# Minibinder design against a PRC-barrel domain protein

The target is a PRC-barrel domain containing protein from Actinomycetes.

Target sequence: MGYRERRVEMIARAAAPYLEPGEQIRTGFMTVTGSGIITVPAETIVVTDRAVLVVGRDGAQRLPRDVRFGKPSGIYHKFELDRTYKVHRQWFKEVVAADEALGASSTDDGPAAGPAAGEH

Starting binder: QSESYRRARELMERLHEAILSALRAAGLDPFASREVDEVDGKYLFYAMIYYELPDGYDAIILHIEVPKNQ

In silico complex, binder last:
């Protein structure tokens, strides 16, 4: 099993205890704390067809599926849910996929990464 | 490519392999990749190493940054 398949498995295993019957994972990504040479993960964000799950070592929070994570750039991307989270660039495709999935259910909403993006 | 670029690539490879070896010797089953990107005028060498513990997954993330205009 390759690296990317194992990442998907990791996300699925983190989410499994907290999924409702029939709930489908759309994408997911691991957040981190710290920076520099060594960074350790904090929580796993799992985006489903119904919710955003924030999975930690002590359980999970279920948040509404109406959040946009923002267009990622640089090395780390920060976003707000119940608090500020940070995600490493290796997960940026999954962050983009999460917002695209929300955008597909919301016509012409176009994601906004900051004040300069400005959408109706 | 600069001498700093070549040294960073070599160092990243050695560190990455040493950490994988140590995790395997500890009885863990790590999975990993190494990548190099260009970000904000720098070369970013990074390695992503994940492993499972009884209470969930942990990661080691290594970075070496080399300015492109050294």
């Amino acid at each position: 099993m390759g690296y990317r398949e194992r990442r998907v498995e990791m996300i699925a295993r983190a989410a499994a205890p907290y999924l409702e019957p029939g709930e489908q994972i759309r994408t997911g990504f691991m957040t981190v704390t710290g920076s520099g040479i060594i960074t350790v993960p904090a929580e796993t964000i799992v985006v489903t067809d119904r919710a955003v799950l924030v999975v930690g070592r002590d359980g999970a929070q279920r948040l509404p599926r109406d959040v946009r994570f923002g267009k990622p750039s640089g090395i780390y991307h920060k976003f707000e849910l119940d608090r500020t989270y940070k995600v490493h660039r290796q997960w940026f495709k999954e962050v983009v996929a999460a917002d695209e999935a929300l955008g597909a259910s919301s016509t012409d909403d176009g994601p906004a990464a900051g004040p300069a993006a400005g959408e109706h | 490519q600069s001498e700093s670029y070549r040294r960073a690539r070599e160092l990243m490879e050695r560190l990455h392999e040493a950490i994988l070896s140590a995790l395997r010797a500890a009885g863990l089953d790590p999975f990993a990749s190494r990548e190099v990107d260009e970000v904000d005028g720098k070369y970013l060498f990074y390695a992503m190493i994940y492993y499972e513990l009884p209470d969930g997954y942990d990661a080691i993330i290594l970075h070496i940054e080399v300015p492109k205009n050294q």

All structures and outcomes described here are model predictions, and none comes from an experiment.

## Binder strands 2 and 3 near target His88 and Gln90

Round 1 tries I61T, which ranks about level with the starting design, so the baseline (the best design so far) is unchanged. On binder strand 3, Thr61 keeps the backbone hydrogen bond to target Thr39, shifts its packing from Thr39 to His88 and adds a hydrogen bond to Gln90. Binder Met48 and His63 lose their contacts with His88, which may offset that gain.

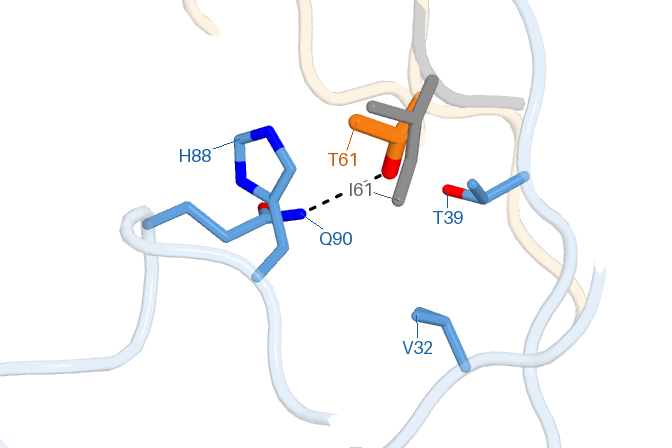
I61T near target Thr39, His88 and Gln90, with the old side chain in gray, the new one in orange and target residues in blue. In every panel, a dashed line is a polar contact in that particular model; some don't hold up in repeat predictions, and the text doesn't count them.

In round 2, M48P ranks higher and becomes the baseline. Binder Met48, on strand 2, lies against target His88 and Gln90, whereas proline touches only Gln90. Binder His63 also loses its contact with target Tyr76. Lost contacts do not explain the gain, though proline's compact ring or restricted backbone may suit this spot.

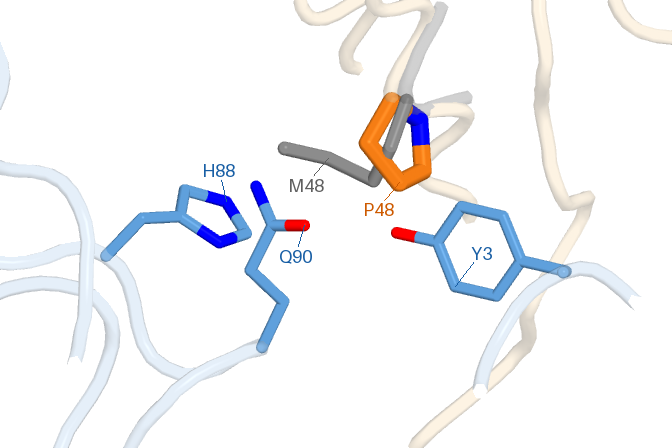
M48P beside target Tyr3, His88 and Gln90.

Round 3 repeats I61T on the proline baseline, where it is superior by the score and is kept. Binder Ile61 here rests against target His88, and threonine trades that contact for a hydrogen bond to Gln90, while binder Pro48 gains packing with target Tyr3. A small polar side chain seems to pay off only with a suitable neighbor at position 48.

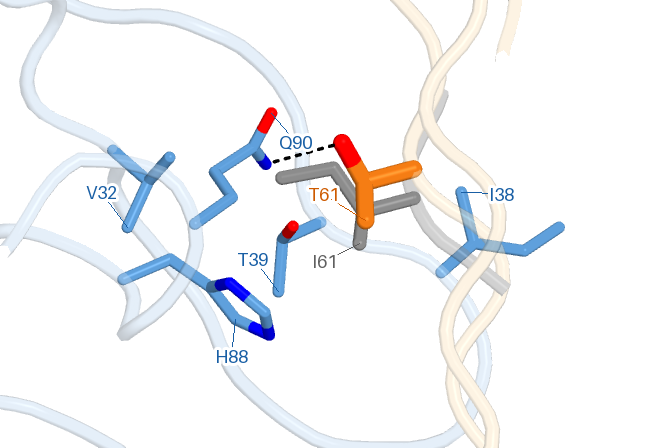
I61T among target Ile38, Thr39, His88 and Gln90.

## Around the target's arginines

Round 4 combines D29N+F31H+D37N+V39N, and the variant ranks far lower and is dropped. In the baseline, binder Asp29 and Asp37 form salt bridges with target Arg6 and Arg89, respectively. Binder Phe31 nestles among target Tyr3, Arg6, Arg7 and Met10, and binder Val39 meets target Gly74 and Arg89. The variant cannot be placed reliably on the target, so its contacts are unknown. Removing charge and hydrophobic surface together is a plausible cause, but no single mutation can be blamed.

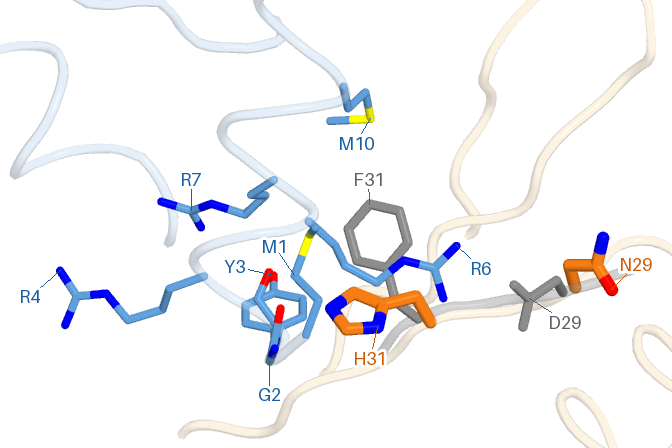
F31H and D29N, with the variant laid onto the earlier design's pose, near target Tyr3, Arg6, Arg7 and Met10.

D29Q, in round 5, leaves the ranking about where it was and is not adopted. Asp29, in a binder loop, holds target Arg6 through a salt bridge and a backbone hydrogen bond, while glutamine only grazes it. This charge pair appears dispensable.

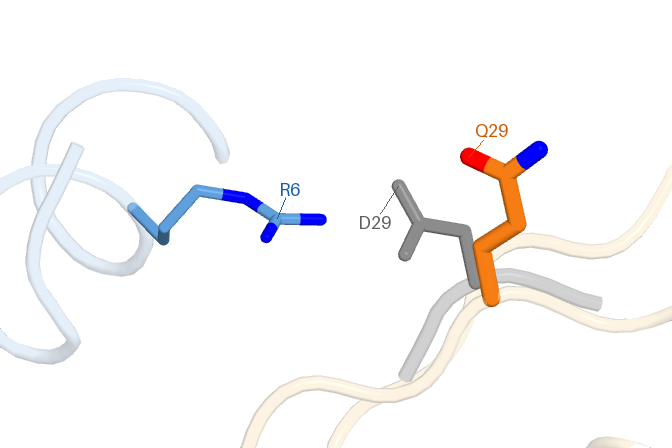
D29Q next to target Arg6.

Round 6 tests E52I, which roughly ties with the baseline and is set aside. The salt bridge from Glu52 on binder strand 2 to target Arg13 gives way to packing against Glu9, Met10 and Arg13. Binder Tyr57 moves its hydrogen bond from target Arg13 to Thr44 and picks up contacts with Ala14 and Met30. The new packing may compensate for the lost charge pair.

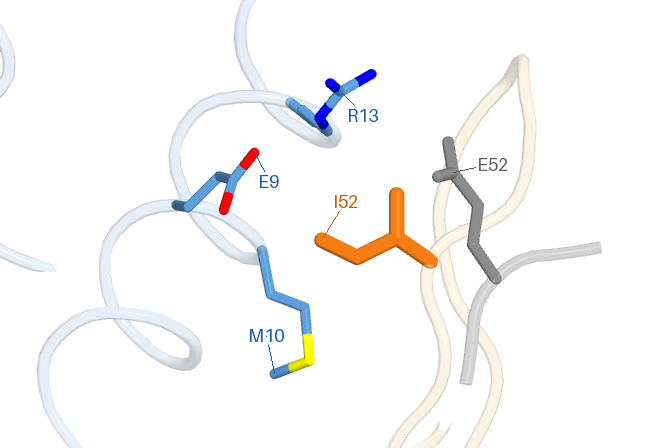
E52I facing target Glu9, Met10 and Arg13.

With D29E in round 7, the score is essentially unchanged, and binder Asp29 stays. Glutamate retains the negative charge but makes only marginal contact with target Arg6. As with glutamine, giving up the salt bridge has no evident cost.

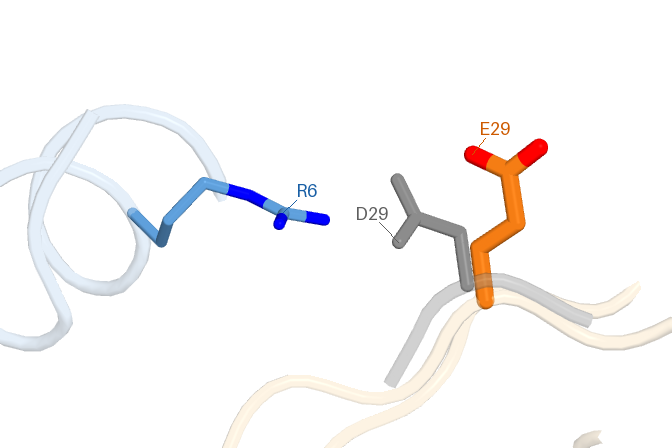
D29E next to target Arg6.

Round 8 introduces D37Y, which is far inferior by the score and is rejected. On binder strand 1, tyrosine still lies against target Arg89 but cannot form aspartate's salt bridge. Farther away, binder Tyr50 loses its packing and hydrogen bond with target Trp91, and binder Thr61 loses its hydrogen bond to target Gln90, although binder Tyr46 gains one. The cost may come from the missing charge, from a bulky ring unsettling the interface, or from both.

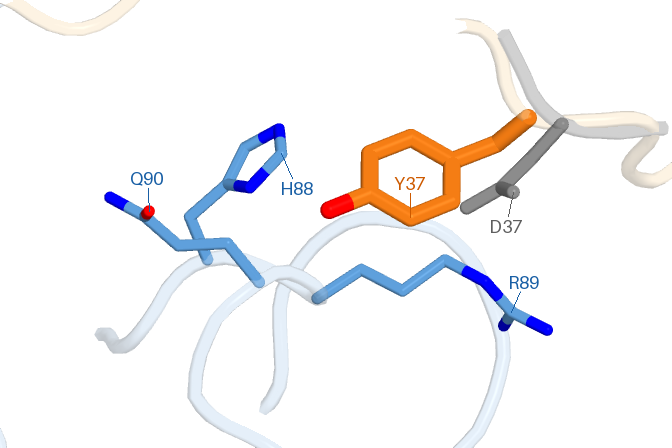
D37Y near target His88, Arg89 and Gln90.

## Binder position 48, between target Tyr3 and Gln90

In round 9, P48A ranks lower, so proline remains. Binder Pro48 fits against both target Tyr3 and Gln90, and alanine hardly reaches either. A methyl group is probably too small to fill this space.

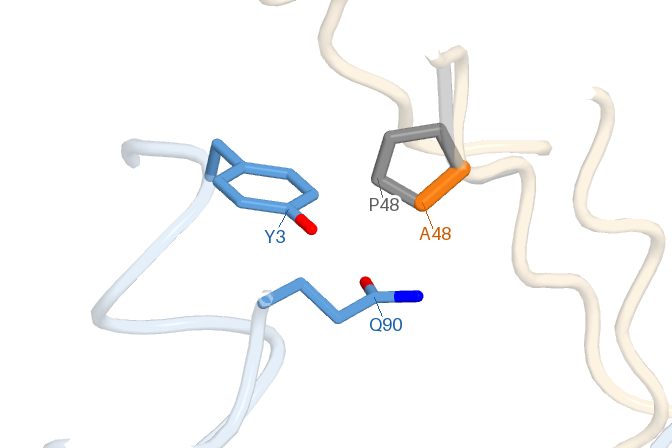
P48A with target Tyr3 and Gln90.

Round 10 tries P48I, and it ranks far below the baseline and is discarded. Isoleucine keeps the contact with target Gln90 but exchanges Tyr3 for His88, while binder Tyr46 gains packing with target Arg89. Methionine also touches His88 and ranks below proline. Since both smaller and larger residues fare worse, the site seems to favor proline's particular shape or backbone constraint.

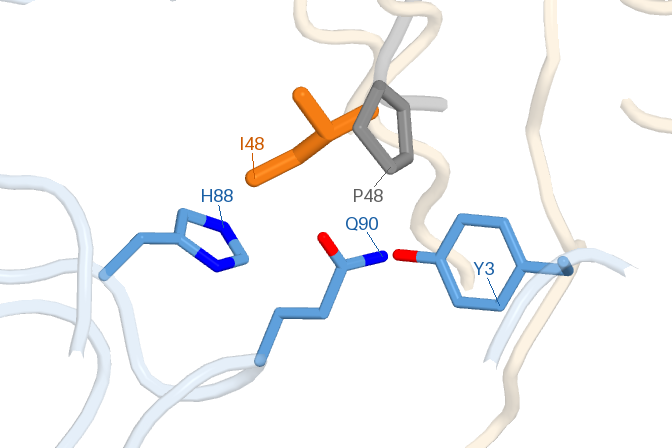
P48I with target Tyr3, His88 and Gln90.

## The strand pairing along target Ile37 to Pro41, and sites beyond it

L62I, the mutation in round 11, makes no real difference to the ranking and is not kept. Binder Leu62 leans on target Ile38, whereas isoleucine merely brushes Ile37. That side-chain packing seems to contribute little.

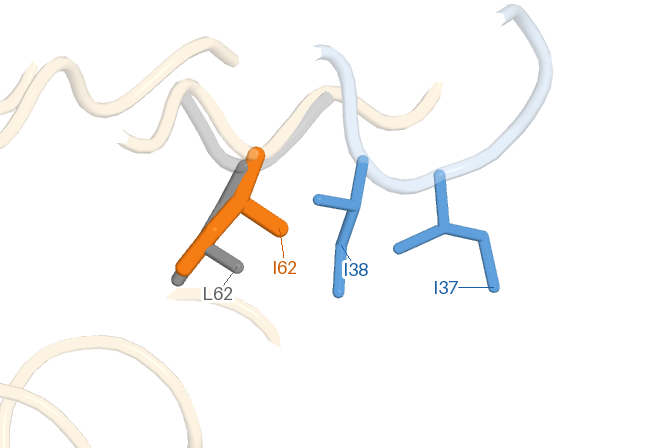
L62I beside target Ile37 and Ile38.

Round 12 pairs I60L+H63N, and the result is superior by the score, so both enter the baseline. Binder Asn63 preserves histidine's backbone hydrogen bond with target Ile37 and its hydrogen bond to His88. It gives up packing against Ile37 and Ile75 and adds a hydrogen bond to Thr39. Binder position 60 has only glancing contacts before and after, though leucine extends them to target Val40 and Pro41. The small amide may suit the polar groups of Thr39 and His88, but neither mutation is tested alone.

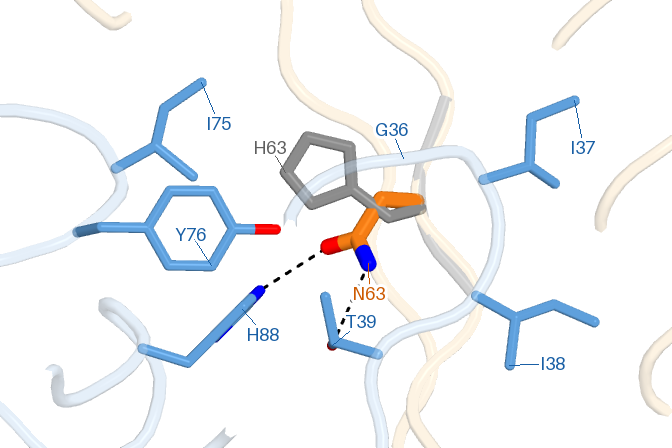
H63N among target Ile37, Thr39, Ile75 and His88.

In round 13, S4A+L11R+S33E+A59G ranks higher and is carried forward whole. Binder positions 4 and 11 lie in helix 1 and make no lasting contact with the target. Binder Glu33 touches target Tyr3 as serine does, and Gly59 largely loses alanine's contact with target Pro41. Binder Tyr50 now reaches Pro41, and binder Leu60 takes over from Leu62 against target Ile38. The hydrogen bonds from binder Tyr57 to target Arg13 and from binder Asn63 to target Thr39 disappear. Glycine might let its neighbors settle closer, or the helix changes might help the fold, but the credit cannot be assigned.

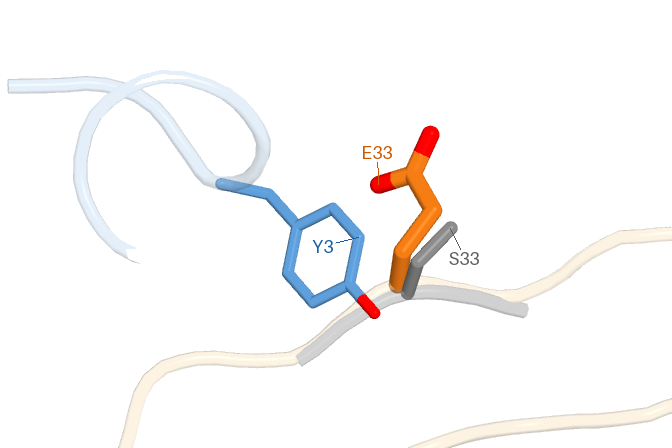
S33E beside target Tyr3.

## The flanks at target Ile75, Tyr3 and Arg89

Round 14 makes E65Q, which scores on a par with the baseline and is not retained. Both side chains, on binder strand 3, lie against target Ile75. They are similar in shape, and a contact with a nonpolar residue presumably has little use for the charge.

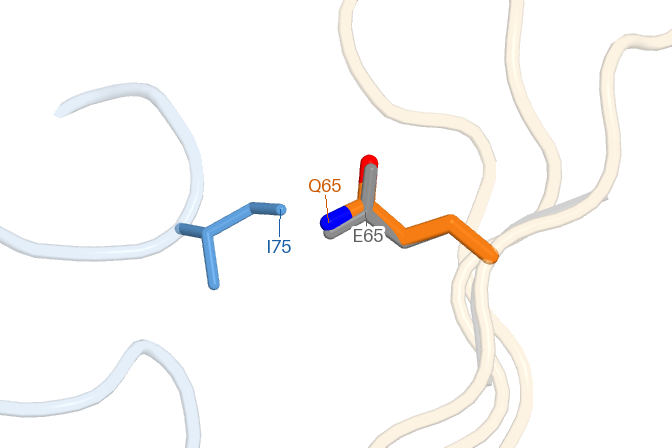
E65Q beside target Ile75.

E33Y, in round 15, ranks neither clearly higher nor lower, and Glu33 stays on binder strand 1. Tyrosine keeps the contact with target Tyr3, but binder Tyr50 loses its own. The added ring may simply redistribute the packing around Tyr3.

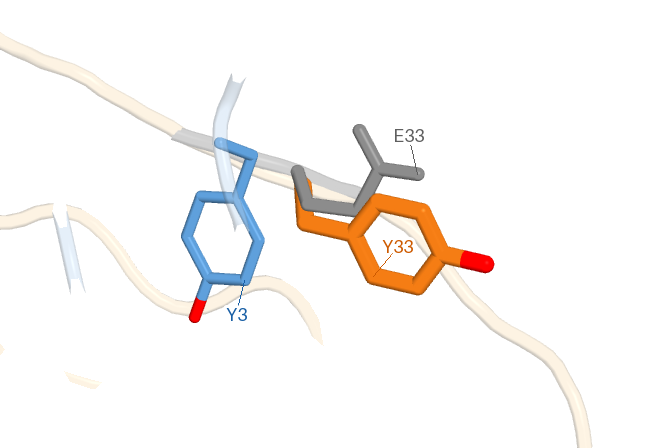
E33Y beside target Tyr3.

For E38D in round 16, the ranking is again about the same, and the baseline stands. Either acid at this position on binder strand 1 only skims target Arg89, so shortening the side chain probably has little to disturb.

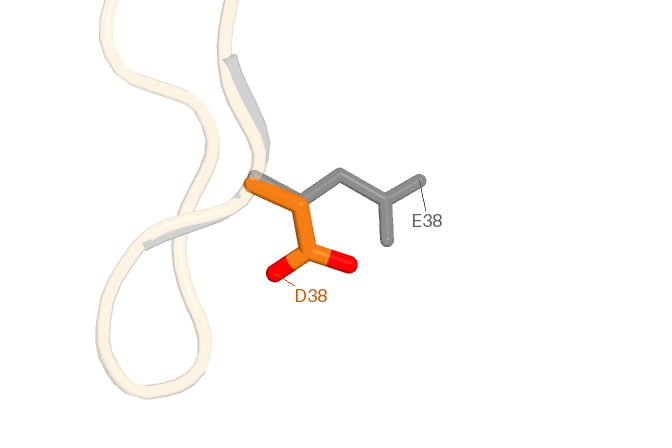
E38D, with no target residue close enough to be drawn.

Round 17 tests L44G, which proves far inferior by the score and is rejected. Leu44 on binder strand 2 covers target Ile75, and glycine has no stable contact with the target. Binder Leu62 regains its packing with target Ile38 and binder Asn63 its hydrogen bond to target Thr39, without rescuing the design. The lost hydrophobic contact is a likely cause, and glycine may also loosen the strand.

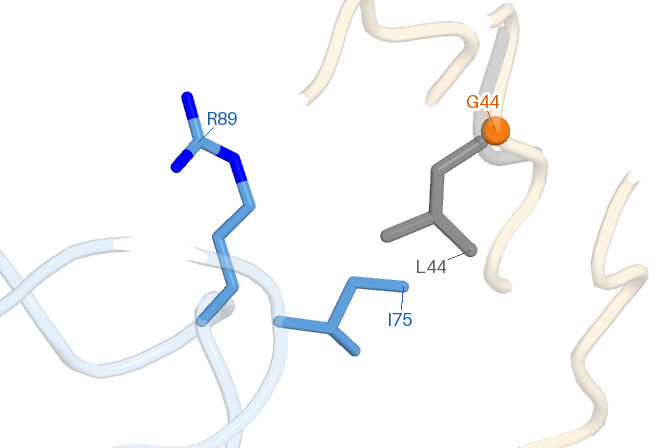
L44G near target Ile75 and Arg89.

## The whole interface

The best design is the baseline from round 13, which carries S4A+L11R+S33E+M48P+A59G+I60L+I61T+H63N. It ranks far higher than the starting design, and its interface is predicted with confidence.

Final binder: QSEAYRRARERMERLHEAILSALRAAGLDPFAEREVDEVDGKYLFYAPIYYELPDGYDGLTLNIEVPKNQ

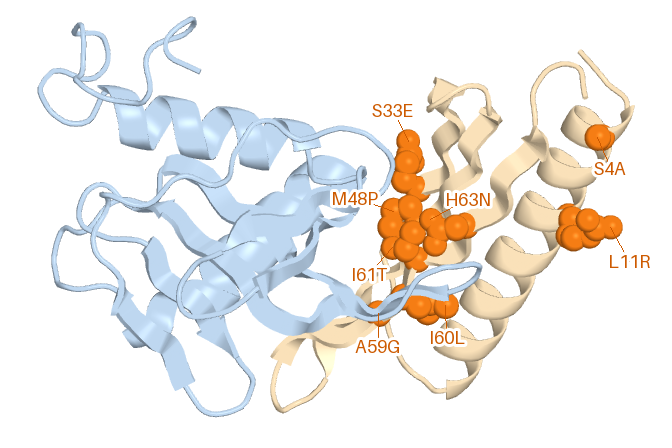
The final complex, with the target in pale blue, the binder in pale orange and side chains that differ from the start as orange spheres.

The predictions favor a binder sheet whose strand 3 pairs with the backbone of target Ile37 and Thr39, with compact side chains facing target His88 and Gln90. The clearest preferences are proline at binder position 48 and, alongside it, a hydrogen-bonding threonine at 61. Binder Asn63, Leu60 and Gly59 belong to favored combinations, but their separate contributions are unknown.

Around this center, the predictions favor a hydrophobic side chain at binder position 44 against target Ile75, and a small acid at 37 against target Arg89. Binder Phe31 and Tyr50 provide aromatic packing against target Tyr3 and Met10, with Tyr50 also hydrogen bonding to Gln90 and Trp91. Binder Val39 lies against target Gly74, Ile75 and Arg89, and binder Tyr46 against His88 and Gln90. These aromatic residues and Val39 look worth keeping, although none is mutated alone.

Binder positions 29, 33, 38, 52, 62 and 65 tolerate the single substitutions tried, and the salt bridges to target Arg6 and Arg13 each appear replaceable. The changes to avoid, according to the predictions, are glycine at 44, tyrosine at 37, alanine, isoleucine or methionine in place of Pro48, and removing the acids and hydrophobic side chains at 29, 31, 37 and 39 all at once.